Side-chain substitutions in a minibinder against a HotDog ACOT-type protein

The target was a HotDog ACOT-type domain-containing protein from Gastropoda: MTDSYQEVIIPLGQDQEVRQKYLTSMQGFRFGRILEDMDTFAGLICYTHNQDPSKGQNMKSPLSTVTALVDRIDMHGVALSPFKDVRMCGHVTWVGRSSMEVTMIVEQDMDGTREQVLTARFVMVARNPETKK

The starting design was a 93-residue minibinder: SRLERLARRIMRKVEEKVEEVMEEDPERFNKPGGMALLIPFDELEDEEEVREVERYLERMARRFARRKGIKFKLLEVVERPGGEVRFIFMFGR

Backbone model:
């Protein structure tokens, strides 16, 4: 199986403009934004996994044809901080006939210690080709 | 132009983070999968502006990567309802 590992950084720690998009008007952390980013990232992992090097990069992104379902999220007792960078690491863990599983870890560097904040499992299901007509 | 200035602002965030990572771990971009940066941005009015900024960013990212001795692999643009986009810059070897 092709290596599908990807890592994405969201620079919350140094960039106030980026950070503000993850804060509520009351300065609370918008965890839902992280979930949206994880959903996007899971789709990107599936897309890069499905790439056929011999065909090039002319195919449409599969993100528009795949529905992400969150199978589980395991919180590790470490709270996300909006003042530290978010790192999302993920890879394809299983491939079925019309679905793929992506496992993802969300981490933050807490003053020199890299802490796993959560682990997530997404099931990416292809939309029914007959209903996309 | 306005769109070029916006692109430079986005690219500066990318450059600063890449440089910081390289200072902390010079081999980071030689690891499998490389590293990507996700930059959300909401000051673009329509899809035409998004494509224009994307063109600027691709050129800027490629030039930056050459200067740093890393490979610019891909810029992916993911649009959200309400006019926000996510620019995902992928770098590696």
């Amino acid at each position: 199986m092709t290596d599908s590992y990807q890592e994405v950084i969201i620079p919350l720690g140094q960039d106030q403009e980026v950070r503000q998009k993850y804060l509520t008007s009351m300065q609370g952390f918008r965890f839902g934004r992280i979930l949206e980013d994880m959903d996007t990232f899971a789709g990107l992992i599936c897309y890069t996994h499905n790439q056929d090097p011999s065909k090039g990069q002319n195919m449409k992104s599969p993100l528009s044809t795949v529905t992400a379902l969150v199978d589980r999220i395991d919180m590790h007792g470490v709270a996300l901080s909006p003042f530290k960078d978010v790192r999302m690491c993920g890879h394809v863990t299983w491939v079925g006939r019309s679905s793929m599983e992506v496992t993802m870890i969300v981490e933050q560097d807490m003053d020199g210690t890299r802490e796993q904040v959560l682990t997530a499992r997404f099931v990416m299901v292809a939309r029914n080709p007959e209903t996309k007509k | 132009s306005r769109l070029e200035r916006l692109a430079r602002r986005i690219m500066r965030k990318v450059e600063e983070k890449v440089e910081e990572v390289m200072e902390e771990d010079p081999e980071r971009f030689n690891k499998p999968g490389g590293m990507a940066l996700l930059i959300p941005f909401d000051e673009l009015e329509d899809e035409e502006e998004v494509r224009e900024v994307e063109r600027y960013l691709e050129r800027m990212a490629r030039r930056f990567a050459r200067r740093k001795g890393i490979k610019f692999k891909l810029l992916e643009v993911v649009e959200r309802p309400g006019g926000e986009v996510r620019f995902i810059f992928m770098f590696g070897r």

The site centred on a target strand whose Glu7 and Ile9 formed backbone hydrogen bonds with the binder's first strand. The binder's other strands lay against a target helix bearing Arg33, Glu36, Asp37, Thr40 and Leu44, while its first helix faced target Asp15, Glu17 and Asp85.

All structures and binding effects here, however plausible, were computed rather than measured. Each trial modified the best binder so far, called the reference, and was compared with it.

1. Glutamate 20, in the binder's first helix, was changed to phenylalanine. It had sat near the like charge of target Asp85. With Phe20 in place, predicted binding was weaker than for the reference. No reliable complex emerged to explain why removing an apparent repulsion did not help.

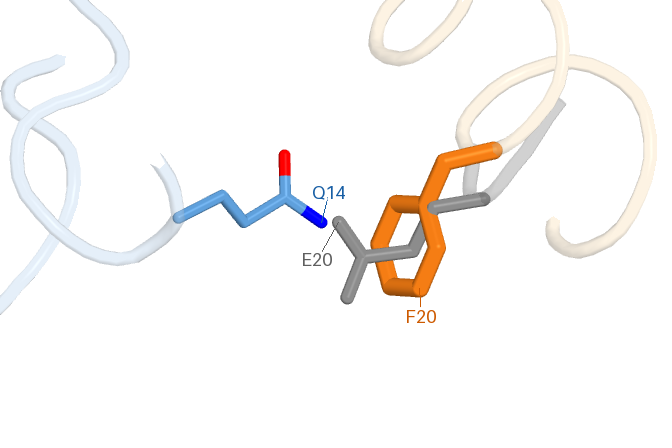
Glutamate 20 to phenylalanine near target Gln14, with the old side chain in gray, the new in orange and the target in blue. Each close-up shows one of several predicted models, with close polar atoms joined by dashes; the discussion ignores those that don't recur across predictions.

2. Glutamate 84, on the third strand, was changed to arginine. It had formed a salt bridge with target Arg33. Carrying Arg84, the binder was predicted to bind worse than the reference. Its placement was uncertain, but reversing the charge probably turned an attraction into a repulsion.

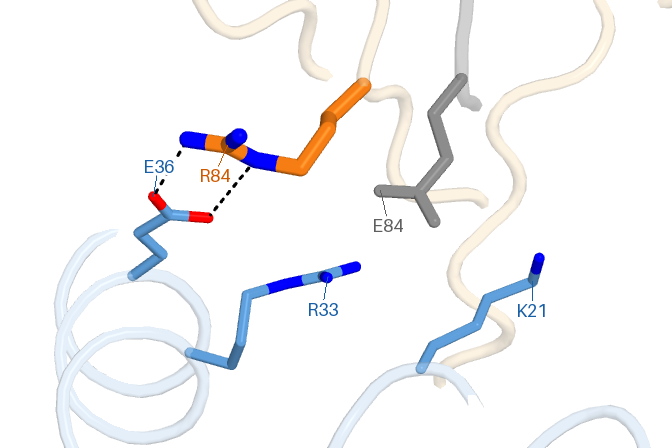
Glutamate 84 to arginine, with target Lys21, Arg33 and Glu36.

3. The same partner of target Arg33, glutamate 84, was changed to alanine. Modelled binding deteriorated, and the complex was poorly defined. Since alanine adds neither bulk nor positive charge, losing the carboxylate seemed enough to do harm.

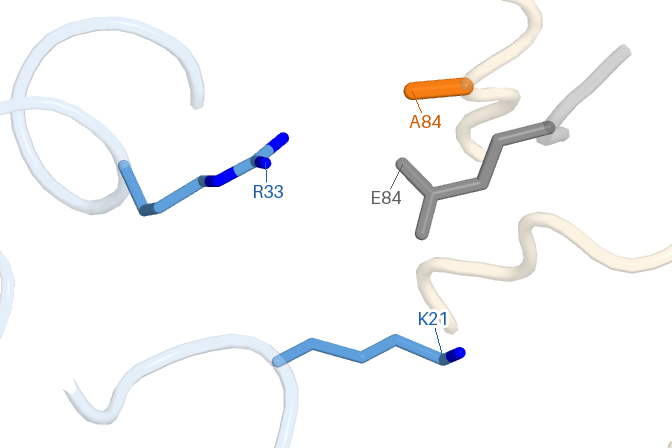
Glutamate 84 to alanine, with target Lys21 and Arg33.

4. Arginine 86, also on the third strand, was changed to histidine. It had made salt bridges with target Glu36 and Asp37 and a hydrogen bond to Thr40. With His86, the binder was expected to grip the target worse. The new contacts could not be established, but histidine, shorter and mostly neutral, was probably a poor partner for these acids.

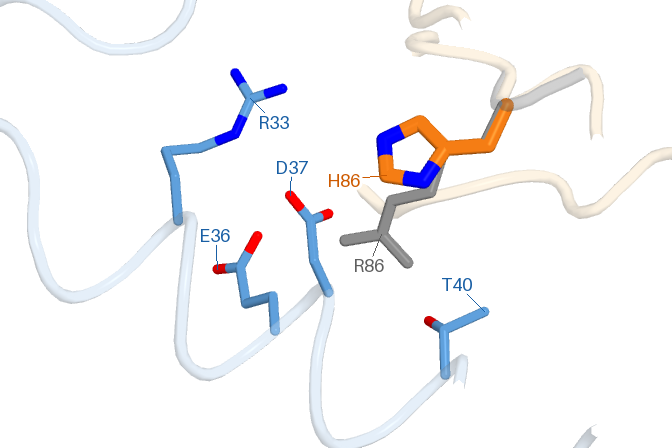
Arginine 86 to histidine, overlaid on the earlier pose beside target Arg33, Glu36, Asp37 and Thr40.

5. Glycine 34, at the start of the first strand, was changed to leucine. It had only grazed target Glu7. With Leu34 in place, computed binding was weaker than for the reference. There was no dependable bound arrangement, and the slight original contact did not explain the loss.

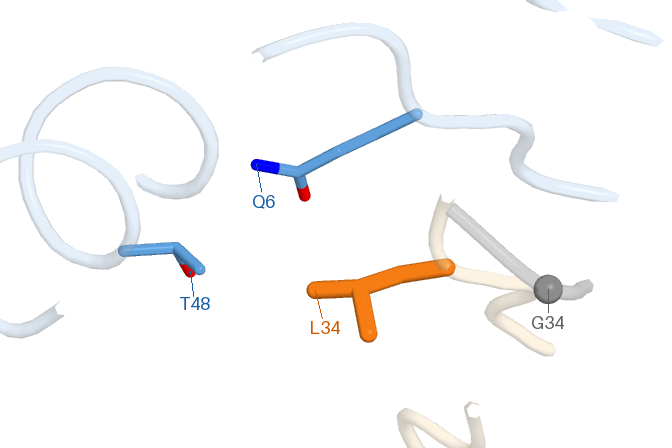
Glycine 34 to leucine, with target Gln6 and Thr48.

6. Lysine 17, which reached from the first helix to form a salt bridge with target Asp85, was changed to histidine. Carrying His17, the binder was predicted to bind worse. Its position on the target was unresolved, though loss of that charge pair was a likely cause.

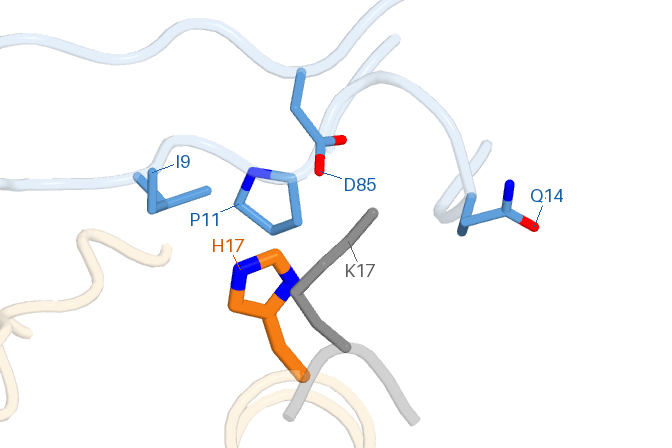
Lysine 17 to histidine, with target Ile9, Pro11, Gln14 and Asp85.

7. Arginine 86, the partner of target Glu36, Asp37 and Thr40, was changed to lysine. Predicted binding improved greatly, and this design became the reference. Lys86 kept the bridge to Asp37 and the hydrogen bond to Thr40, while binder Arg80 came to rest against target Arg33. A compact ammonium group may have fitted this crowded, charged patch more easily while preserving the positive charge.

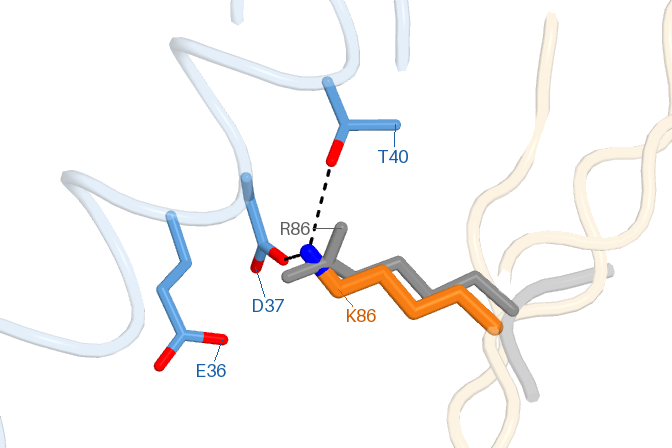
Arginine 86 to lysine, with target Glu36, Asp37 and Thr40.

8. Three substitutions came together: arginine 28 to glutamine, isoleucine 39 to leucine and aspartate 42 to proline. The loop residues Arg28 and Asp42 had formed salt bridges with target Glu7 and Lys21 respectively, and Ile39, on the first strand, had leaned on target Pro11. The modelled grip was far worse, with no trustworthy docking. Removing the charge pairs could account for this, but no single substitution could be blamed.

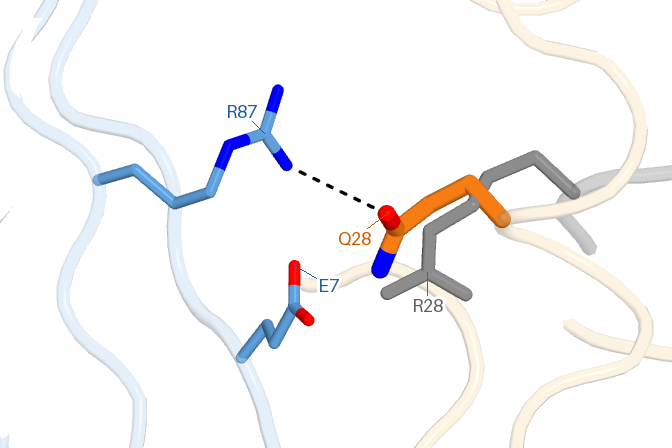
Arginine 28 to glutamine, with target Glu7 and Arg87.

9. Phenylalanine 41, at the end of the first strand, was changed to leucine. It had made only glancing contact with target Lys21. With Leu41 in place, predicted binding was far weaker than for the reference, and the binder could not be placed reliably. The contacts did not explain so large an effect; perhaps the ring supported the binder's own fold.

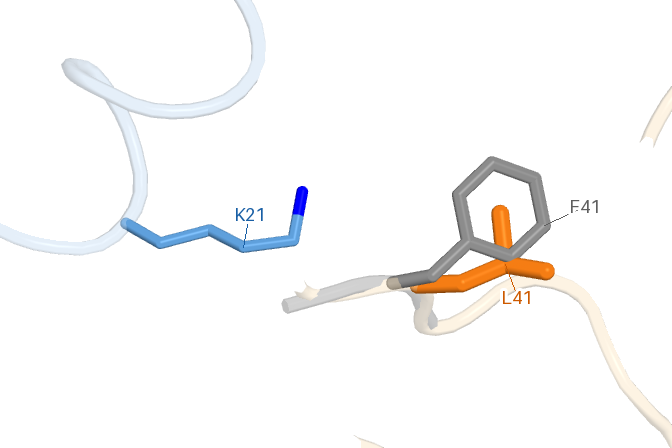
Phenylalanine 41 to leucine, overlaid on the earlier pose beside target Lys21.

10. Glutamate 84, still paired with target Arg33, was changed to aspartate. Carrying Asp84, the binder was expected to bind like the reference, which was retained. The salt bridge survived the shortening, suggesting that charge mattered more here than reach.

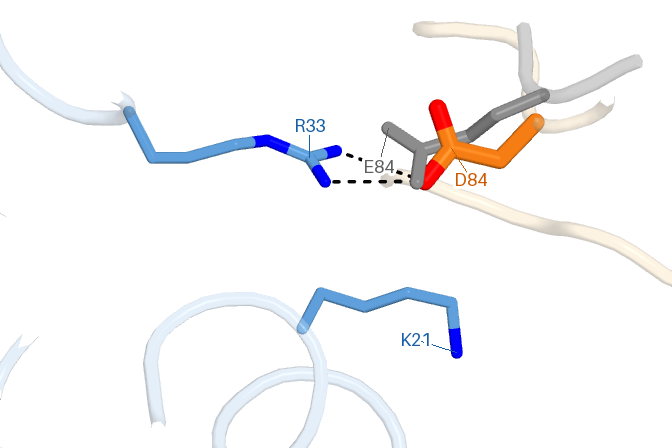
Glutamate 84 to aspartate, with target Lys21 and Arg33.

11. Alanine 36, on the first strand, was changed to glycine. Its backbone had hydrogen-bonded to target Glu7 and Ile9, and it had pressed against Val8. Computed binding improved greatly, and Gly36 joined Lys86 in the reference. The backbone bonds persisted, binder Leu37 now reached target Pro11, and binder Met90 met target Val8, although binder Glu20 again approached target Asp85. Removing the methyl group probably let the two sheets settle more snugly together.

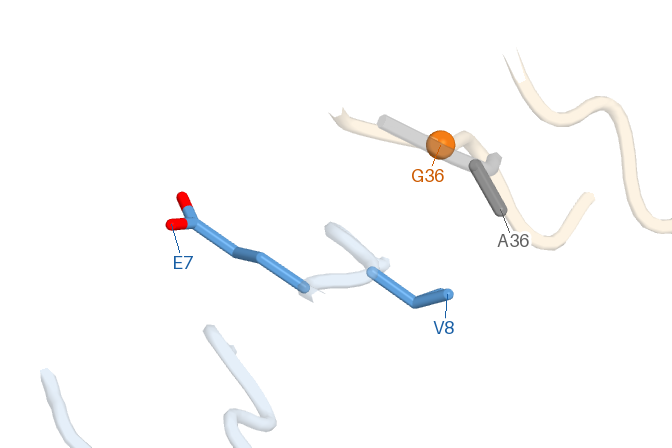
Alanine 36 to glycine, with target Glu7 and Val8.

12. Arginine 80, on the second strand, was changed to lysine. It had lain against target Arg33, despite their like charges, and formed a salt bridge with Glu36. With Lys80, the binder was predicted to grip the target worse. The lysine found no lasting partner, and packing was lost between binder Met35 and target Glu7 and between binder Asp42 and target Lys21. Positive charge alone seemed insufficient here, and the cost may have come from that wider loosening.

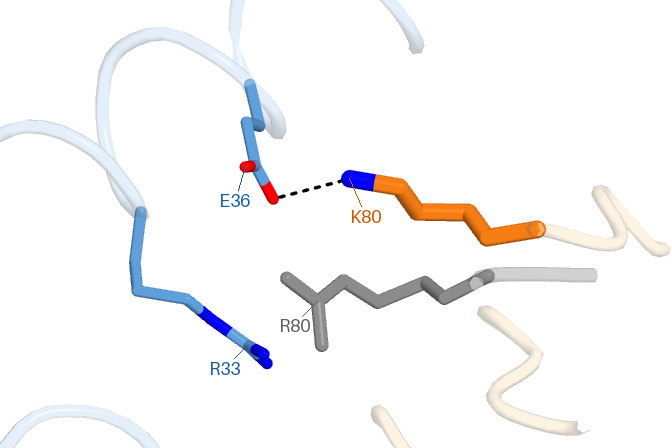
Arginine 80 to lysine, with target Arg33 and Glu36.

13. Lysine 86 was changed to histidine. In this reference it had bridged target Glu36 and Asp37 and hydrogen-bonded to Thr40. With His86 in place, modelled binding was far weaker. No convincing complex formed, and as in trial 4 the result pointed to a need for a long, positively charged side chain.

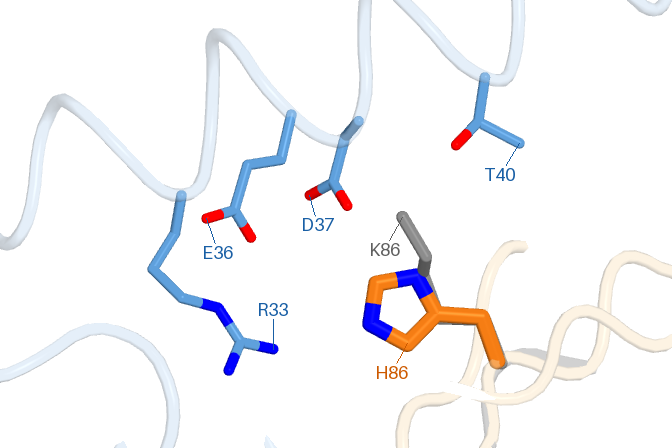
Lysine 86 to histidine, with target Arg33, Glu36, Asp37 and Thr40.

14. This trial combined glycine 34 to arginine, arginine 80 to leucine and lysine 86 to arginine. Gly34 had skimmed target Glu7, Arg80 had engaged target Arg33 and Glu36, and Lys86 had held target Glu36, Asp37 and Thr40. Carrying all three, the binder was predicted to bind better, and it became the reference. Arg34 made backbone hydrogen bonds with target Tyr5 and Glu7 and lay against Gln6. Leu80 scarcely reached target Glu36, while Arg86 bridged target Asp37 near the like charge of Arg33. Binder Lys13, Leu38 and Pro40 also gained packing against target Val18, Ile10 and Tyr22 respectively. Longer strand pairing may have helped, and a neutral residue 80 may have made Arg86 easier to accommodate, but the contributions could not be separated.

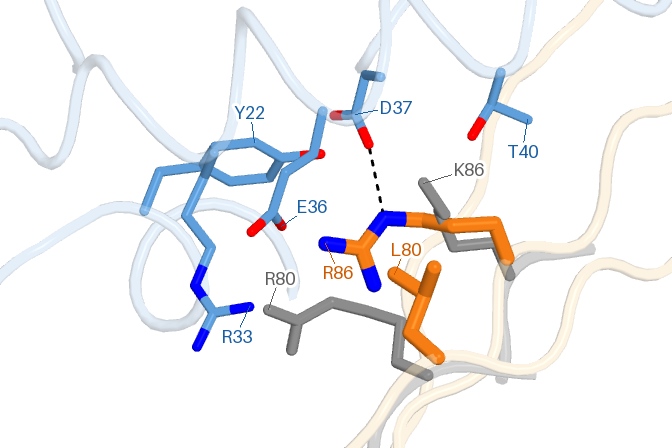
Lysine 86 to arginine and arginine 80 to leucine, with target Tyr22, Arg33, Glu36, Asp37 and Thr40.

15. The substitutions were arginine 9 to phenylalanine, glycine 33 to leucine and phenylalanine 41 to lysine. Arg9, in the first helix, had formed a salt bridge with target Glu17. The loop residue Gly33 had just brushed target Tyr5, as Phe41 had target Glu17 and Lys21. Predicted binding deteriorated sharply, leaving the bound geometry uncertain. The lost salt bridge or a less flexible loop could have contributed, and trial 9 had already made replacing Phe41 suspect.

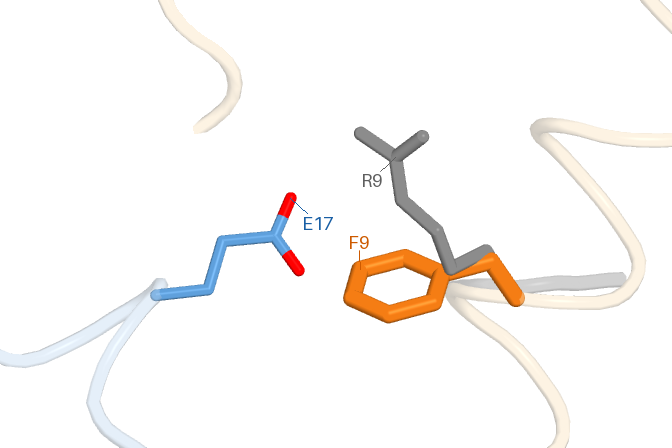
Arginine 9 to phenylalanine, overlaid on the earlier pose beside target Glu17.

16. This trial combined glycine 36 to phenylalanine, leucine 37 to glutamine and aspartate 42 to tryptophan. Gly36 had paired with the backbone of target Glu7 and Ile9, its neighbour Leu37 had covered target Ile9 and Pro11, and Asp42 had bridged target Lys21. The computed grip was far worse, and no new contacts could be assigned with confidence. A ring where glycine had outperformed alanine might have obstructed strand pairing, though the other substitutions also removed a hydrophobic side chain and a charge pair.

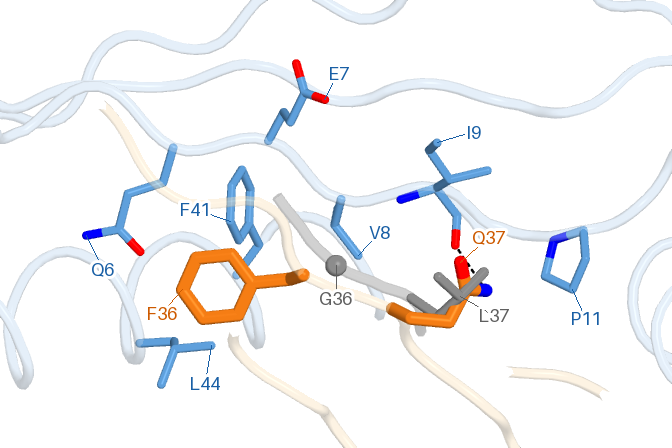
Glycine 36 to phenylalanine and leucine 37 to glutamine, with target residues including Glu7, Val8, Ile9 and Pro11.

17. Glutamate 84 was again changed to aspartate. It had been bridging target Arg33 while lying near the like charge of Glu36. With Asp84 in place, predicted binding was about the same as for the reference, so Glu84 stayed. Aspartate kept both relationships, and binder Arg86 gained a salt bridge with target Glu36 without evident benefit. Either acid appeared to serve.

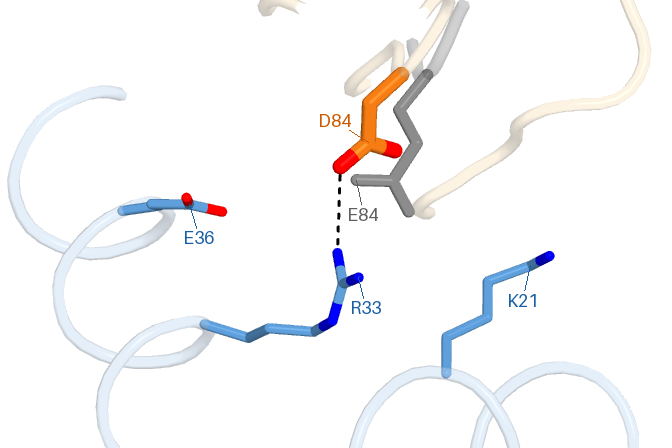
Glutamate 84 to aspartate, with target Lys21, Arg33 and Glu36.

The best design overall came from trial 14: SRLERLARRIMRKVEEKVEEVMEEDPERFNKPGRMGLLIPFDELEDEEEVREVERYLERMARRFARRKGIKFKLLEVVELPGGEVRFIFMFGR

It differed from the start by glycine 34 to arginine, alanine 36 to glycine and arginine 80 to leucine, position 86 having returned to arginine. Its interface was modelled with confidence, and its predicted binding was far better than the starting design's.

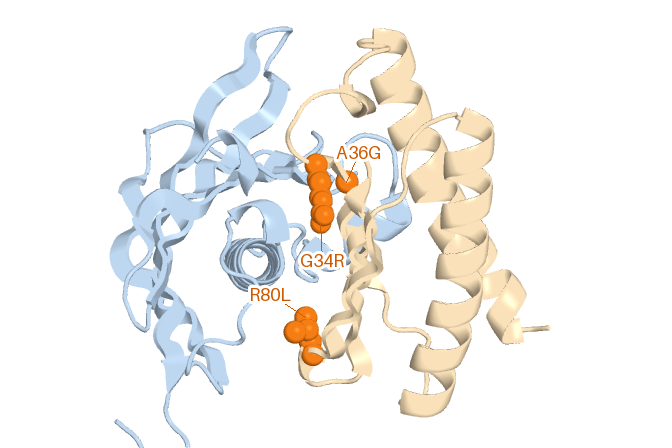
The final complex, with the target in pale blue, the binder in pale orange and the side chains that differ from the start as orange spheres.

Against this target, the predictions favored a binder strand whose residues 34, 36 and 38 paired with the backbone of target Tyr5, Glu7 and Ile9. Glycine was preferred at 36, whereas Arg34 and Leu80 were supported only as part of a combination. Hydrophobic side chains surrounded that pairing: binder Met35, Leu37, Leu38 and Ile39 lay along the target strand and Pro11, and binder Leu74, Ile88 and Met90 gathered around target Leu44.

Around this core, the predictions favored complementary charges: either acid at binder position 84 for target Arg33, lysine or arginine at 86 (depending on its neighbours) for target Asp37, and lysine at 17 for target Asp85. The salt bridges from binder Arg9, Arg28 and Asp42 looked worth keeping, although they were altered only in groups. The binder changes to avoid were histidine at 17 or 86, loss of the acid at 84, phenylalanine at 20, leucine at 34, lysine at 80, probably bulk at 36, and replacement of Phe41, however little it touched the target.